Biochemist: Our target is a DUF3300 domain-containing protein from Chitinophagaceae, and the chain here may be only one domain of it. The binder is a 63-residue, three-helix minibinder.
Target sequence: MKKLMTLLIAATVFTVTANAQVSVSINIGTQPVWGPTGYDHVDYYYLPDADVYYYVPEKVYIYQNGNTWRRSSSLPARYKNIDLYQAHKVVINNVDKPYLNHAQYQKQYASFKGKHDQTPIRDSKEEKYFENRKHPQHSQWVKDHPDQGKGNNGKGNNGKGNNGNGKGNGRH
Starting binder sequence: GLTVDQIIEEGKQYLSQEEVFEVENPHMNYEAAGGKDPEARRKLEAARERLVAEYDRRAAAAQ

Here is the predicted structure of the unmutated complex.
Amino acid sequence: MKKLMTLLIAATVFTVTANAQVSVSINIGTQPVWGPTGYDHVDYYYLPDADVYYYVPEKVYIYQNGNTWRRSSSLPARYKNIDLYQAHKVVINNVDKPYLNHAQYQKQYASFKGKHDQTPIRDSKEEKYFENRKHPQHSQWVKDHPDQGKGNNGKGNNGKGNNGNGKGNGRH
Amino acid sequence: GLTVDQIIEEGKQYLSQEEVFEVENPHMNYEAAGGKDPEARRKLEAARERLVAEYDRRAAAAQ
């Protein structure tokens, strides 16, 4: 009889879906100045022109040598003709190890090869990007915000790290 | 000693990023092979053993 409540149980089975949660963090300051504006958080870029991934939190490139994947802090010389500022970046968030599904991304985003349709952070006039040390407006921004150079966090209040703008070494 | 995942997550305390890559790269390829390629597993374990020994040596020197 009851089936016992099968119903409820079943319905509740349903409740299984309630476990999802996402913590959203802002990492604008960690994003490279060749990355696109408009994203408060980026885990990975996929670059269709190069078949390269970039993991923003660790600032590393992920690419193939033949059939072997490699992580490196710099791209090999064979990528010297890729203009990171112009190349289209696909933002991939909340996906663990997207390069393990590379064939799907490659197929899905092939139409973006050769597209120069994004504004890089380097070229933005929005002040939130000026805290990045590699942004062209950074030196003027430091002059206009003298307290920010001491590493405020949200201004970046701990140590000298700038929070929200990354303490990149953008001066050159 | 540290497992592969622990080197990836905690290795930077005593290892350089490039040294951590020496474990991350074979780990990535072991996973890409579906976690069943014996040669990829051997390469990963050899890298882990070497980097764990170095991590432990540097941690002990920091005491």
What does the site look like?

Structural biologist: First, a caution: each effect we discuss comes from how a structure-prediction model rates the interface, so structures and outcomes alike are computed, not measured. The modelled site combines a target strand, V60 to S72, with a greasy helix near the target's start (L4 to I9), plus E58, K97, Y99 and L100. Binder helix 2 does most of the work. Its F21 covers V60, R71 and S72, E24 pairs with R71, N25 and N29 hydrogen-bond to the strand's backbone, M28 lies over W69 to R71 and Y99, and E31 pairs with K97. From helix 1, K12 pairs with the target's E58.

Biochemist: Let's start with E24, the helix 2 acid facing R71. Would you expect E24L to loosen this binder's hold on the target?

Structural biologist: Yes, the prediction is a looser hold, so E24 stays. The glutamate both touches R71 and forms a salt bridge with it. With leucine, the model no longer places the binder with confidence. Probably a purely greasy side chain is a poor partner for a charged arginine.

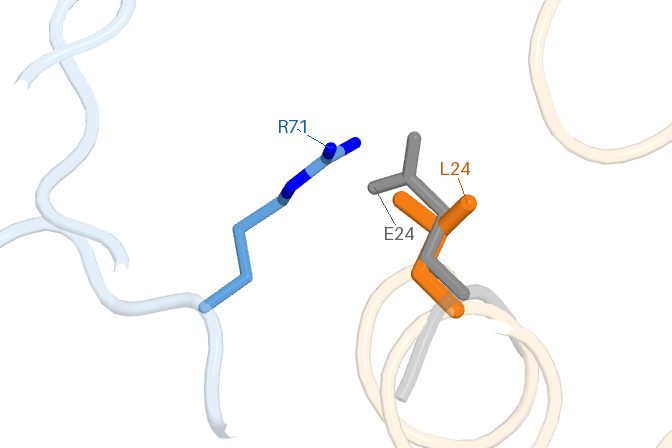
E24L in close-up, with the old side chain in gray, the new one in orange and the target's R71 in blue. Dashes in these pictures mark polar contacts in a single prediction; the text follows the consensus of the predictions, so the two can differ.

Biochemist: Next is A32, near the end of helix 2. Would A32K leave the binder binding the target any differently from the baseline?

Structural biologist: Yes, more weakly, by prediction, and the baseline is unchanged. The alanine only grazes the target's W69 and L100. Lysine leaves the binder without a reliable placement, perhaps because a long, charged chain suits those greasy neighbours badly.

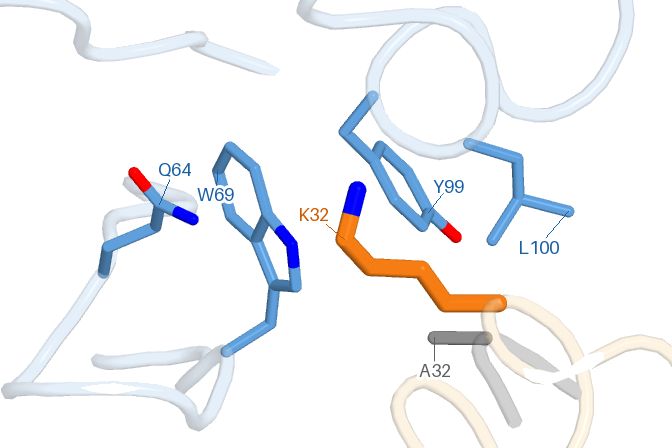
A32K beside target residues Q64, W69, Y99 and L100.

Biochemist: N25 touches R70 and hydrogen-bonds to the backbone of R71. Summarise the binding consequence of the N25D variant.

Structural biologist: Enhanced binding, according to the model, so D25 joins the baseline. The aspartate keeps both of those contacts and adds a salt bridge with R70. The likely gain is the negative charge, in a side chain of almost the same size.

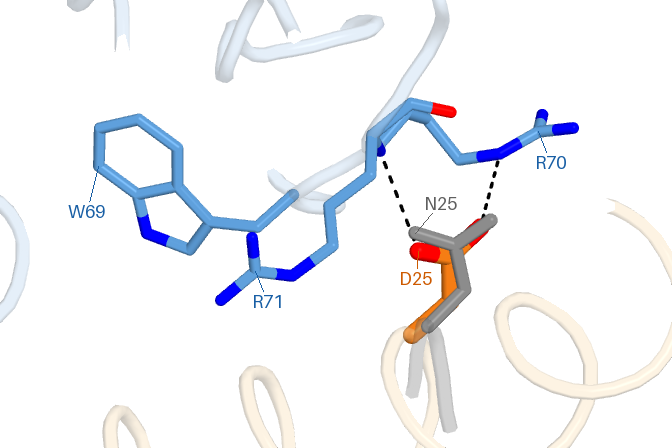
N25D with target residues W69, R70 and R71.

Biochemist: Now the aromatic residue on helix 2. Could F21L weaken the interaction with the target?

Structural biologist: Yes, it likely weakens it, and by a large margin in the prediction. F21 stays. The phenylalanine covers V60, R71 and S72, and with leucine the pose becomes uncertain. Leucine is greasy too, so what is missing is probably the ring's breadth.

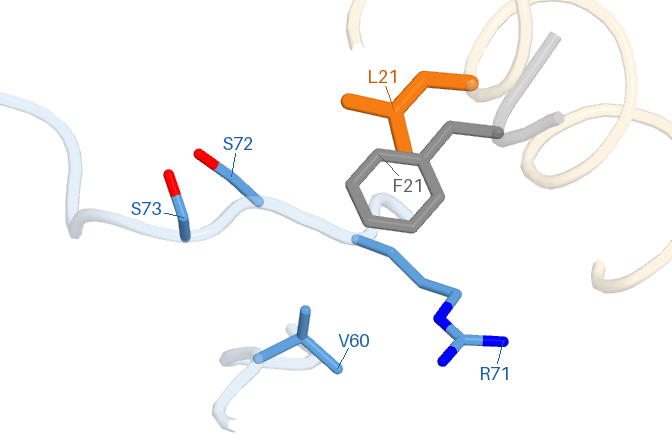
F21L with target residues V60, R71, S72 and S73.

Biochemist: The next step changes two residues that both hydrogen-bond to the strand's backbone. Does the D25Y and N29L variant hold on to the target more tightly?

Structural biologist: Seemingly not; its predicted grip loosens badly, and neither mutation is kept. D25 has its salt bridge with R70 and its bond to the backbone of R71, while N29 touches T68 and W69 and bonds to the backbone of W69. No dependable pose remains. Leucine can't make a side-chain hydrogen bond and tyrosine carries no negative charge, but the pair alone can't tell us which change does the harm.

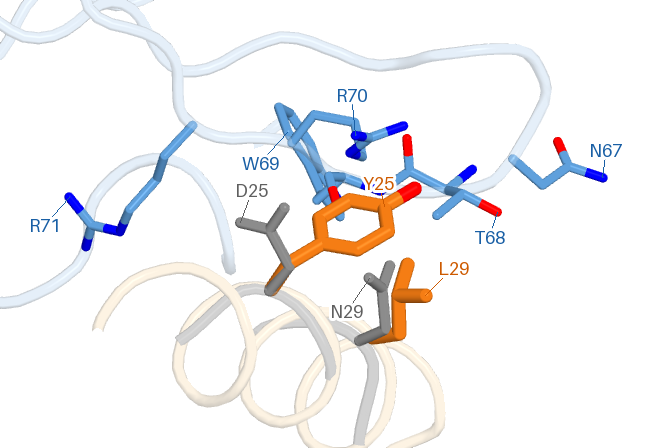
D25Y and N29L laid onto the earlier design's pose, with target residues N67, T68, W69, R70 and R71.

Biochemist: Then let's separate them. What happens to binding if we go with D25Y alone, leaving N29 in place?

Structural biologist: Binding gets much weaker in the model, so D25 stays. This one change is enough to cost the binder its confident placement. Tyrosine is bulkier and has no charge to offer R70, which probably explains the loss. N29L on its own remains untested.

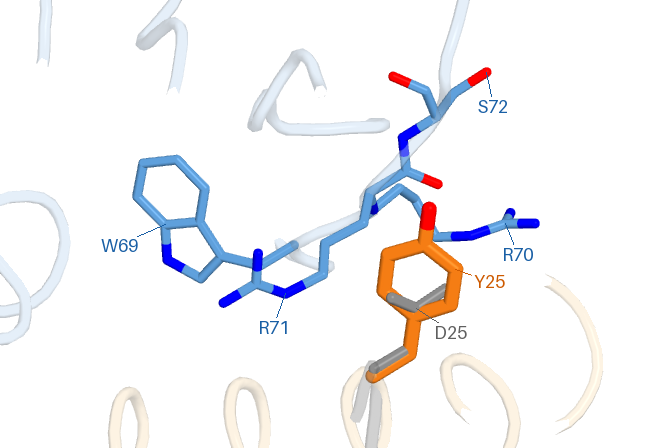
D25Y laid onto the earlier design's pose, with target residues W69, R70, R71 and S72.

Biochemist: Suppose D25 becomes a base and A32 loses its side chain. Would you expect D25K with A32G to loosen the hold on the target?

Structural biologist: Yes, it loosens greatly in the prediction, and the baseline stands. Lysine would put a positive charge where D25 pairs with R70, so repulsion is a plausible cause. Glycine also tends to make a helix more flexible, and the two effects aren't separated here. Again the model can't settle on a pose.

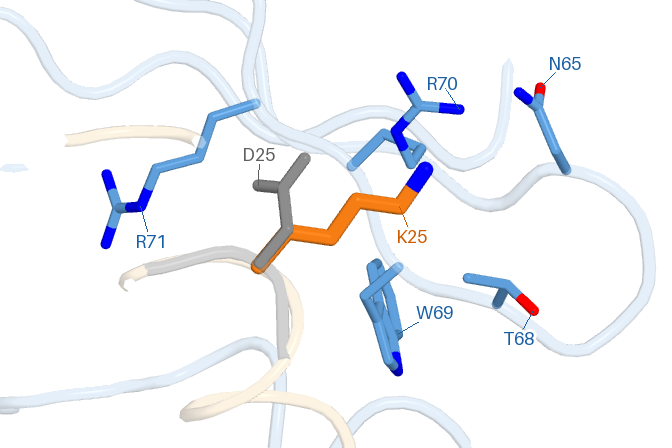
D25K laid onto the earlier design's pose, with target residues N65, T68, W69, R70 and R71.

Biochemist: The next pair puts asparagine at two helix 2 contacts. Would E24N with M28N leave the binder binding any differently from the baseline?

Structural biologist: Yes, far more weakly, as modelled, so both original residues stay. E24 pairs with R71, and M28 spreads over W69, R70, R71 and Y99. Asparagine is shorter than either and lacks the charge of one and the greasiness of the other. The interface is no longer predicted with confidence, and the blame can't be divided.

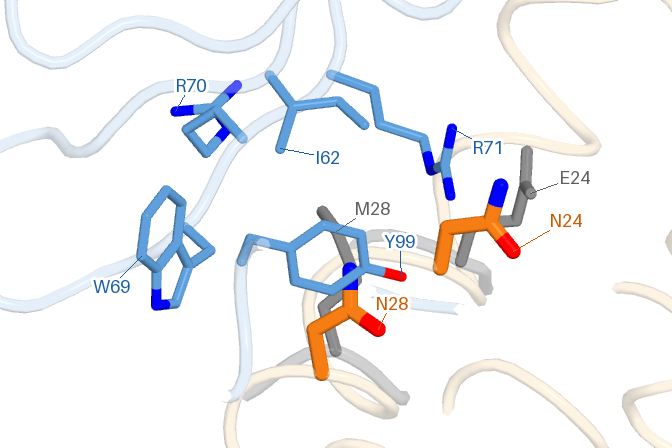
E24N and M28N laid onto the earlier design's pose, with target residues I62, W69, R70, R71 and Y99.

Biochemist: Now two residues with no steady target contact, G11 on helix 1 and R48 on helix 3. Summarise the binding consequence of G11A with R48Q.

Structural biologist: Enhanced binding, in the prediction, and both mutations are carried forward. Neither new residue touches the target, but the pose shifts: L2 now reaches L8 and I7 reaches M5, while E24 ends up near E58, a like charge. Alanine favours helix more than glycine does, which may help, but the contacts don't show which mutation matters.

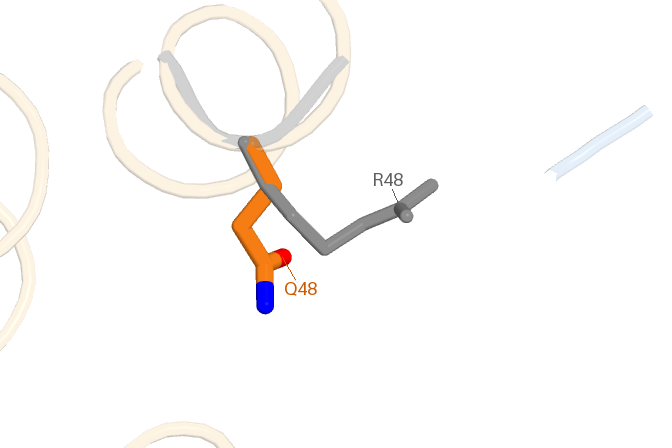
R48Q, with the old binder laid onto the new pose and no target residue close enough to be drawn.

Biochemist: E31 sits on helix 2 against K97 and L100. Could E31K weaken the interaction with the target?

Structural biologist: Yes, it likely weakens it, and the predicted drop is large. E31 stays. The glutamate forms a salt bridge with K97, whereas lysine would set two positive charges against each other. That repulsion is the probable reason the pose is lost.

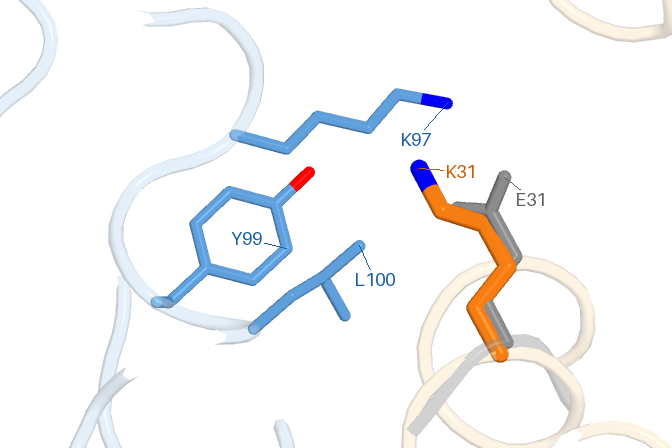
E31K laid onto the earlier design's pose, with target residues K97, Y99 and L100.

Biochemist: What about aromatics in place of two acids? Does the E24W and E31Y variant hold on to the target more tightly?

Structural biologist: Seemingly not; its modelled grip loosens severely, and both glutamates stay. E24 touches R71, and E31 pairs with K97. The swap removes two negative charges facing basic residues and adds bulk, either of which could hurt. The model finds no trustworthy pose, and the two mutations can't be told apart.

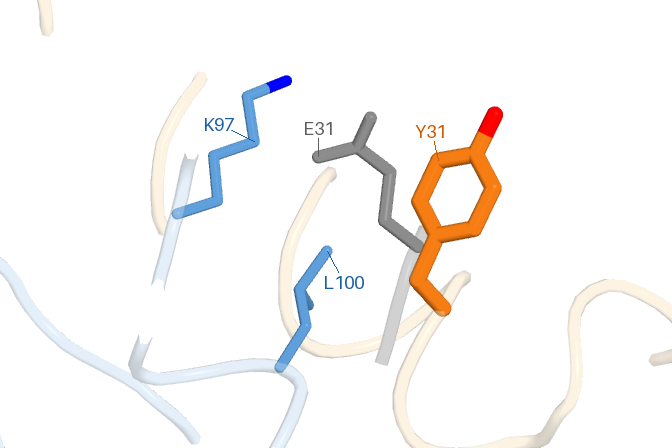
E31Y laid onto the earlier design's pose, with target residues K97 and L100.

Biochemist: L2, in the loop before helix 1, now rests against the target's L8. What happens to binding if we go with L2F?

Structural biologist: Binding gets much weaker in the prediction, so L2 stays. Phenylalanine is just as greasy, so size is the likelier problem: the larger ring may not fit among the residues there. The binder's placement becomes unclear.

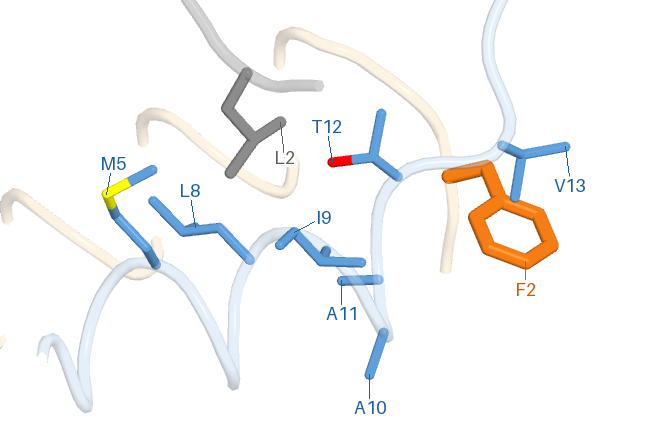
L2F laid onto the earlier design's pose, with target residues M5, L8, I9, A10, A11, T12 and V13.

Biochemist: On helix 1, D5 forms a salt bridge with K97 in the current baseline, while its neighbour Q6 has no steady contact. Would you expect D5N with Q6S to loosen the hold?

Structural biologist: Yes, the hold is predicted to loosen a great deal, and neither mutation is kept. Asparagine is nearly the same size as aspartate but uncharged, so losing the attraction to K97 is a reasonable suspect. Q6S can't be cleared, though, since the two come together and no firm pose survives.

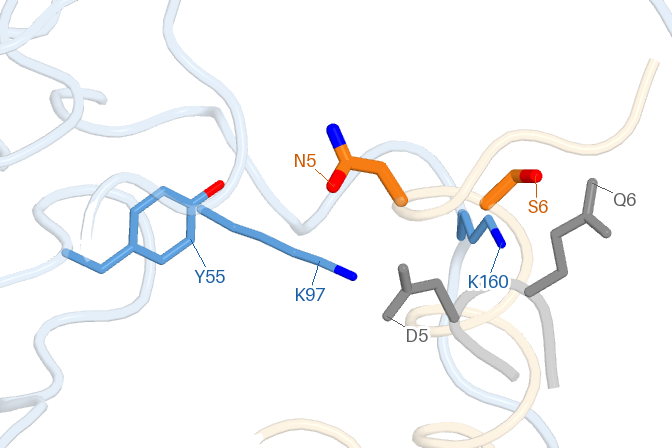
D5N and Q6S laid onto the earlier design's pose, with target residues Y55, K97 and K160.

Biochemist: Would E24Q with A32F leave the binder binding the target any differently from the baseline?

Structural biologist: Yes, much more weakly, the model suggests, so E24 and A32 remain. Glutamine keeps the length of E24 without its charge, while phenylalanine is far bulkier than the alanine that grazes W69 and L100. Confidence in the pose is gone, and this pair alone doesn't say why.

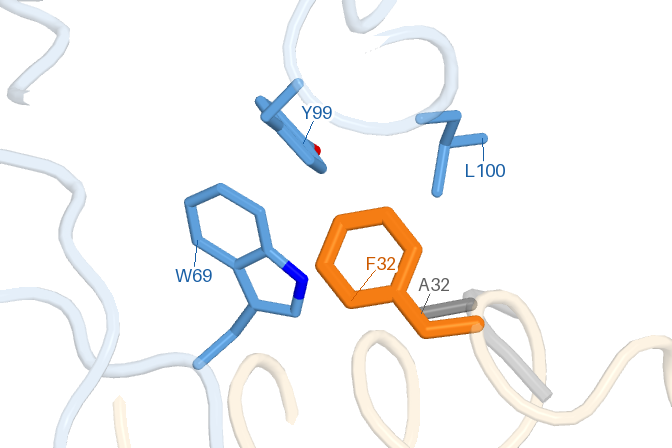
A32F laid onto the earlier design's pose, with target residues W69, Y99 and L100.

Biochemist: Then take half of it. Summarise the binding consequence of E24Q by itself.

Structural biologist: Essentially unaltered binding, as predicted, and the baseline keeps E24. Glutamine still touches R71 and is no longer a like charge near E58, though the pose shifts and I7 loses M5. Those changes may roughly cancel. It also means E24Q alone doesn't account for the previous collapse, which points to A32F, at least in that combination.

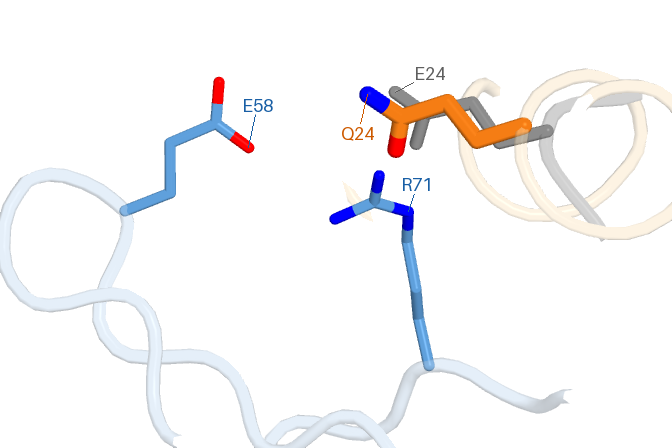
E24Q with target residues E58 and R71.

Biochemist: Q17, at the start of helix 2, hydrogen-bonds to the backbone of E58 in this baseline. Could Q17S weaken the interaction?

Structural biologist: Yes, it likely weakens it, with a large predicted loss, so Q17 stays. Serine is also polar but much shorter, and probably can't reach E58 in the same way. The model no longer commits to a pose.

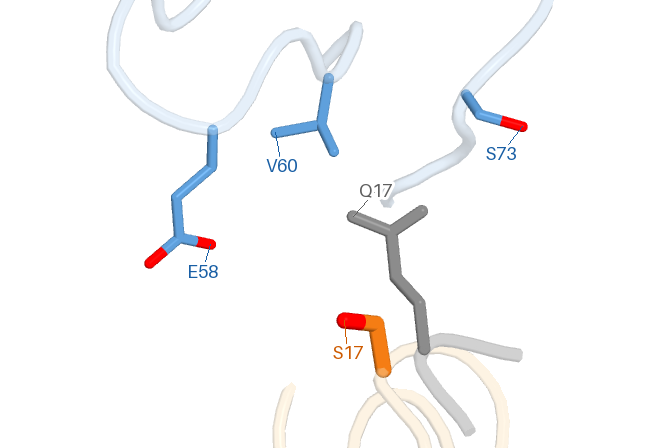
Q17S with target residues E58, V60 and S73.

Biochemist: Q13 and Y14 on helix 1 have no steady target contact. Does the Q13K and Y14R variant hold on to the target more tightly?

Structural biologist: Seemingly yes, and by a wide margin in the prediction, so both mutations join the baseline. Their own contacts hardly explain it: K13 just brushes T12, and R14 touches nothing steadily. Elsewhere, Y55 on helix 3 gains L8 and D56 gains a hydrogen bond to the backbone of M5, while L2 loses L8. Credit can't be split between the two.

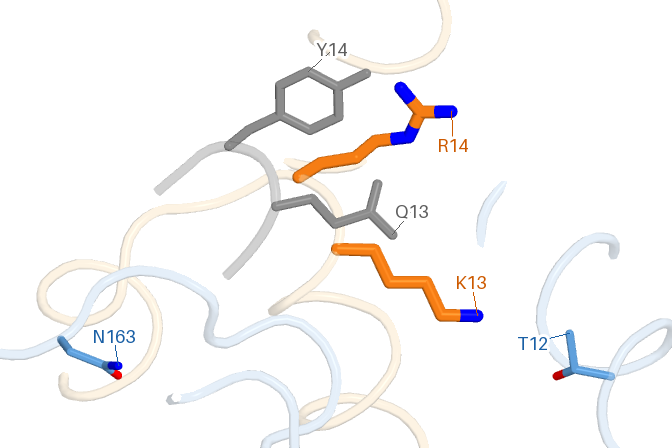
Q13K and Y14R with target residues T12 and N163.

Biochemist: V23 is on helix 2 but has no steady target contact. What happens to binding if we go with V23L?

Structural biologist: It improves, in the model's estimate, and L23 is carried forward. Leucine doesn't touch the target either, so the contacts offer no explanation. Better packing within the binder is possible, since leucine is larger and favours helix, but that is a guess.

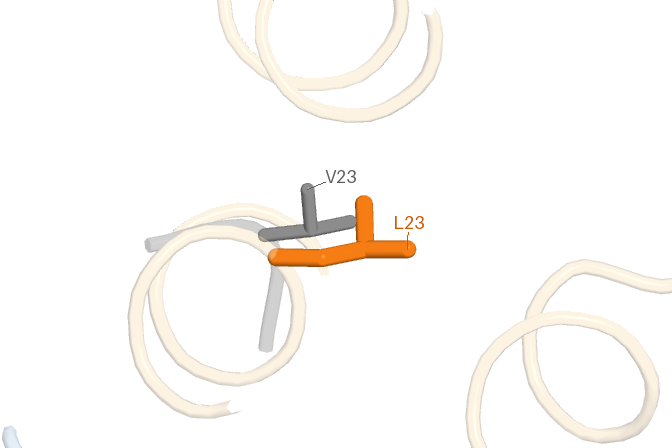
V23L, with no target residue close enough to be drawn.

Biochemist: So where does that leave us?

Structural biologist: With the V23L design as the overall best, predicted to bind far more strongly than the start. It carries N25D, G11A, R48Q, Q13K, Y14R and V23L.
Final binder sequence: GLTVDQIIEEAKKRLSQEEVFELEDPHMNYEAAGGKDPEARRKLEAAQERLVAEYDRRAAAAQ

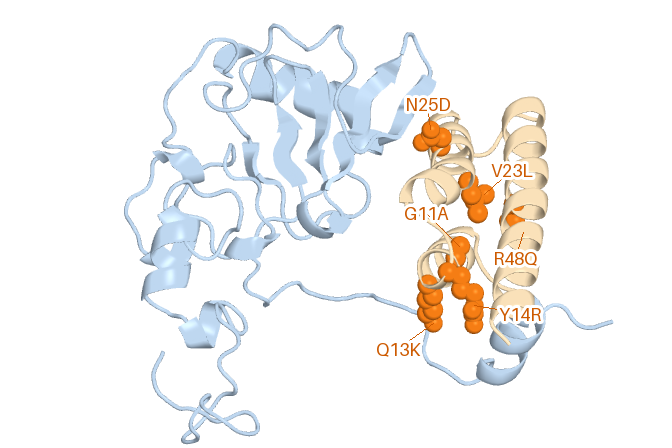
The whole final complex, with the target in pale blue, the binder in pale orange and the side chains that differ from the start as orange spheres.

Biochemist: What does this target want from a binder, then?

Structural biologist: The predictions favor acids facing its basic residues. At position 25, aspartate beats asparagine beside R70, and tyrosine fails. Position 31 wants a negative charge for K97, and D5 probably helps there too, though it is only tested alongside Q6S. Position 24 is more forgiving: glutamine matches glutamate next to R71, but leucine does not.

Biochemist: And the uncharged positions?

Structural biologist: Position 21 favors a broad aromatic ring over V60, R71 and S72. Position 17 favors a polar chain long enough to reach the backbone of E58. M28 and N29 look well suited to the strand, but their replacements are only tested in pairs. Near the target's first helix, leucine at position 2 is favored over phenylalanine, and helix 3 adds V52 and Y55 against M5.

Biochemist: What should a designer avoid?

Structural biologist: The predictions disfavor lysine facing K97, and probably lysine facing R70 as well. They also disfavor lysine at position 32, and probably phenylalanine there, where a small alanine does well. Finally, residues away from the interface deserve attention: several of the predicted gains come from positions with little or no target contact, for reasons the contacts don't reveal.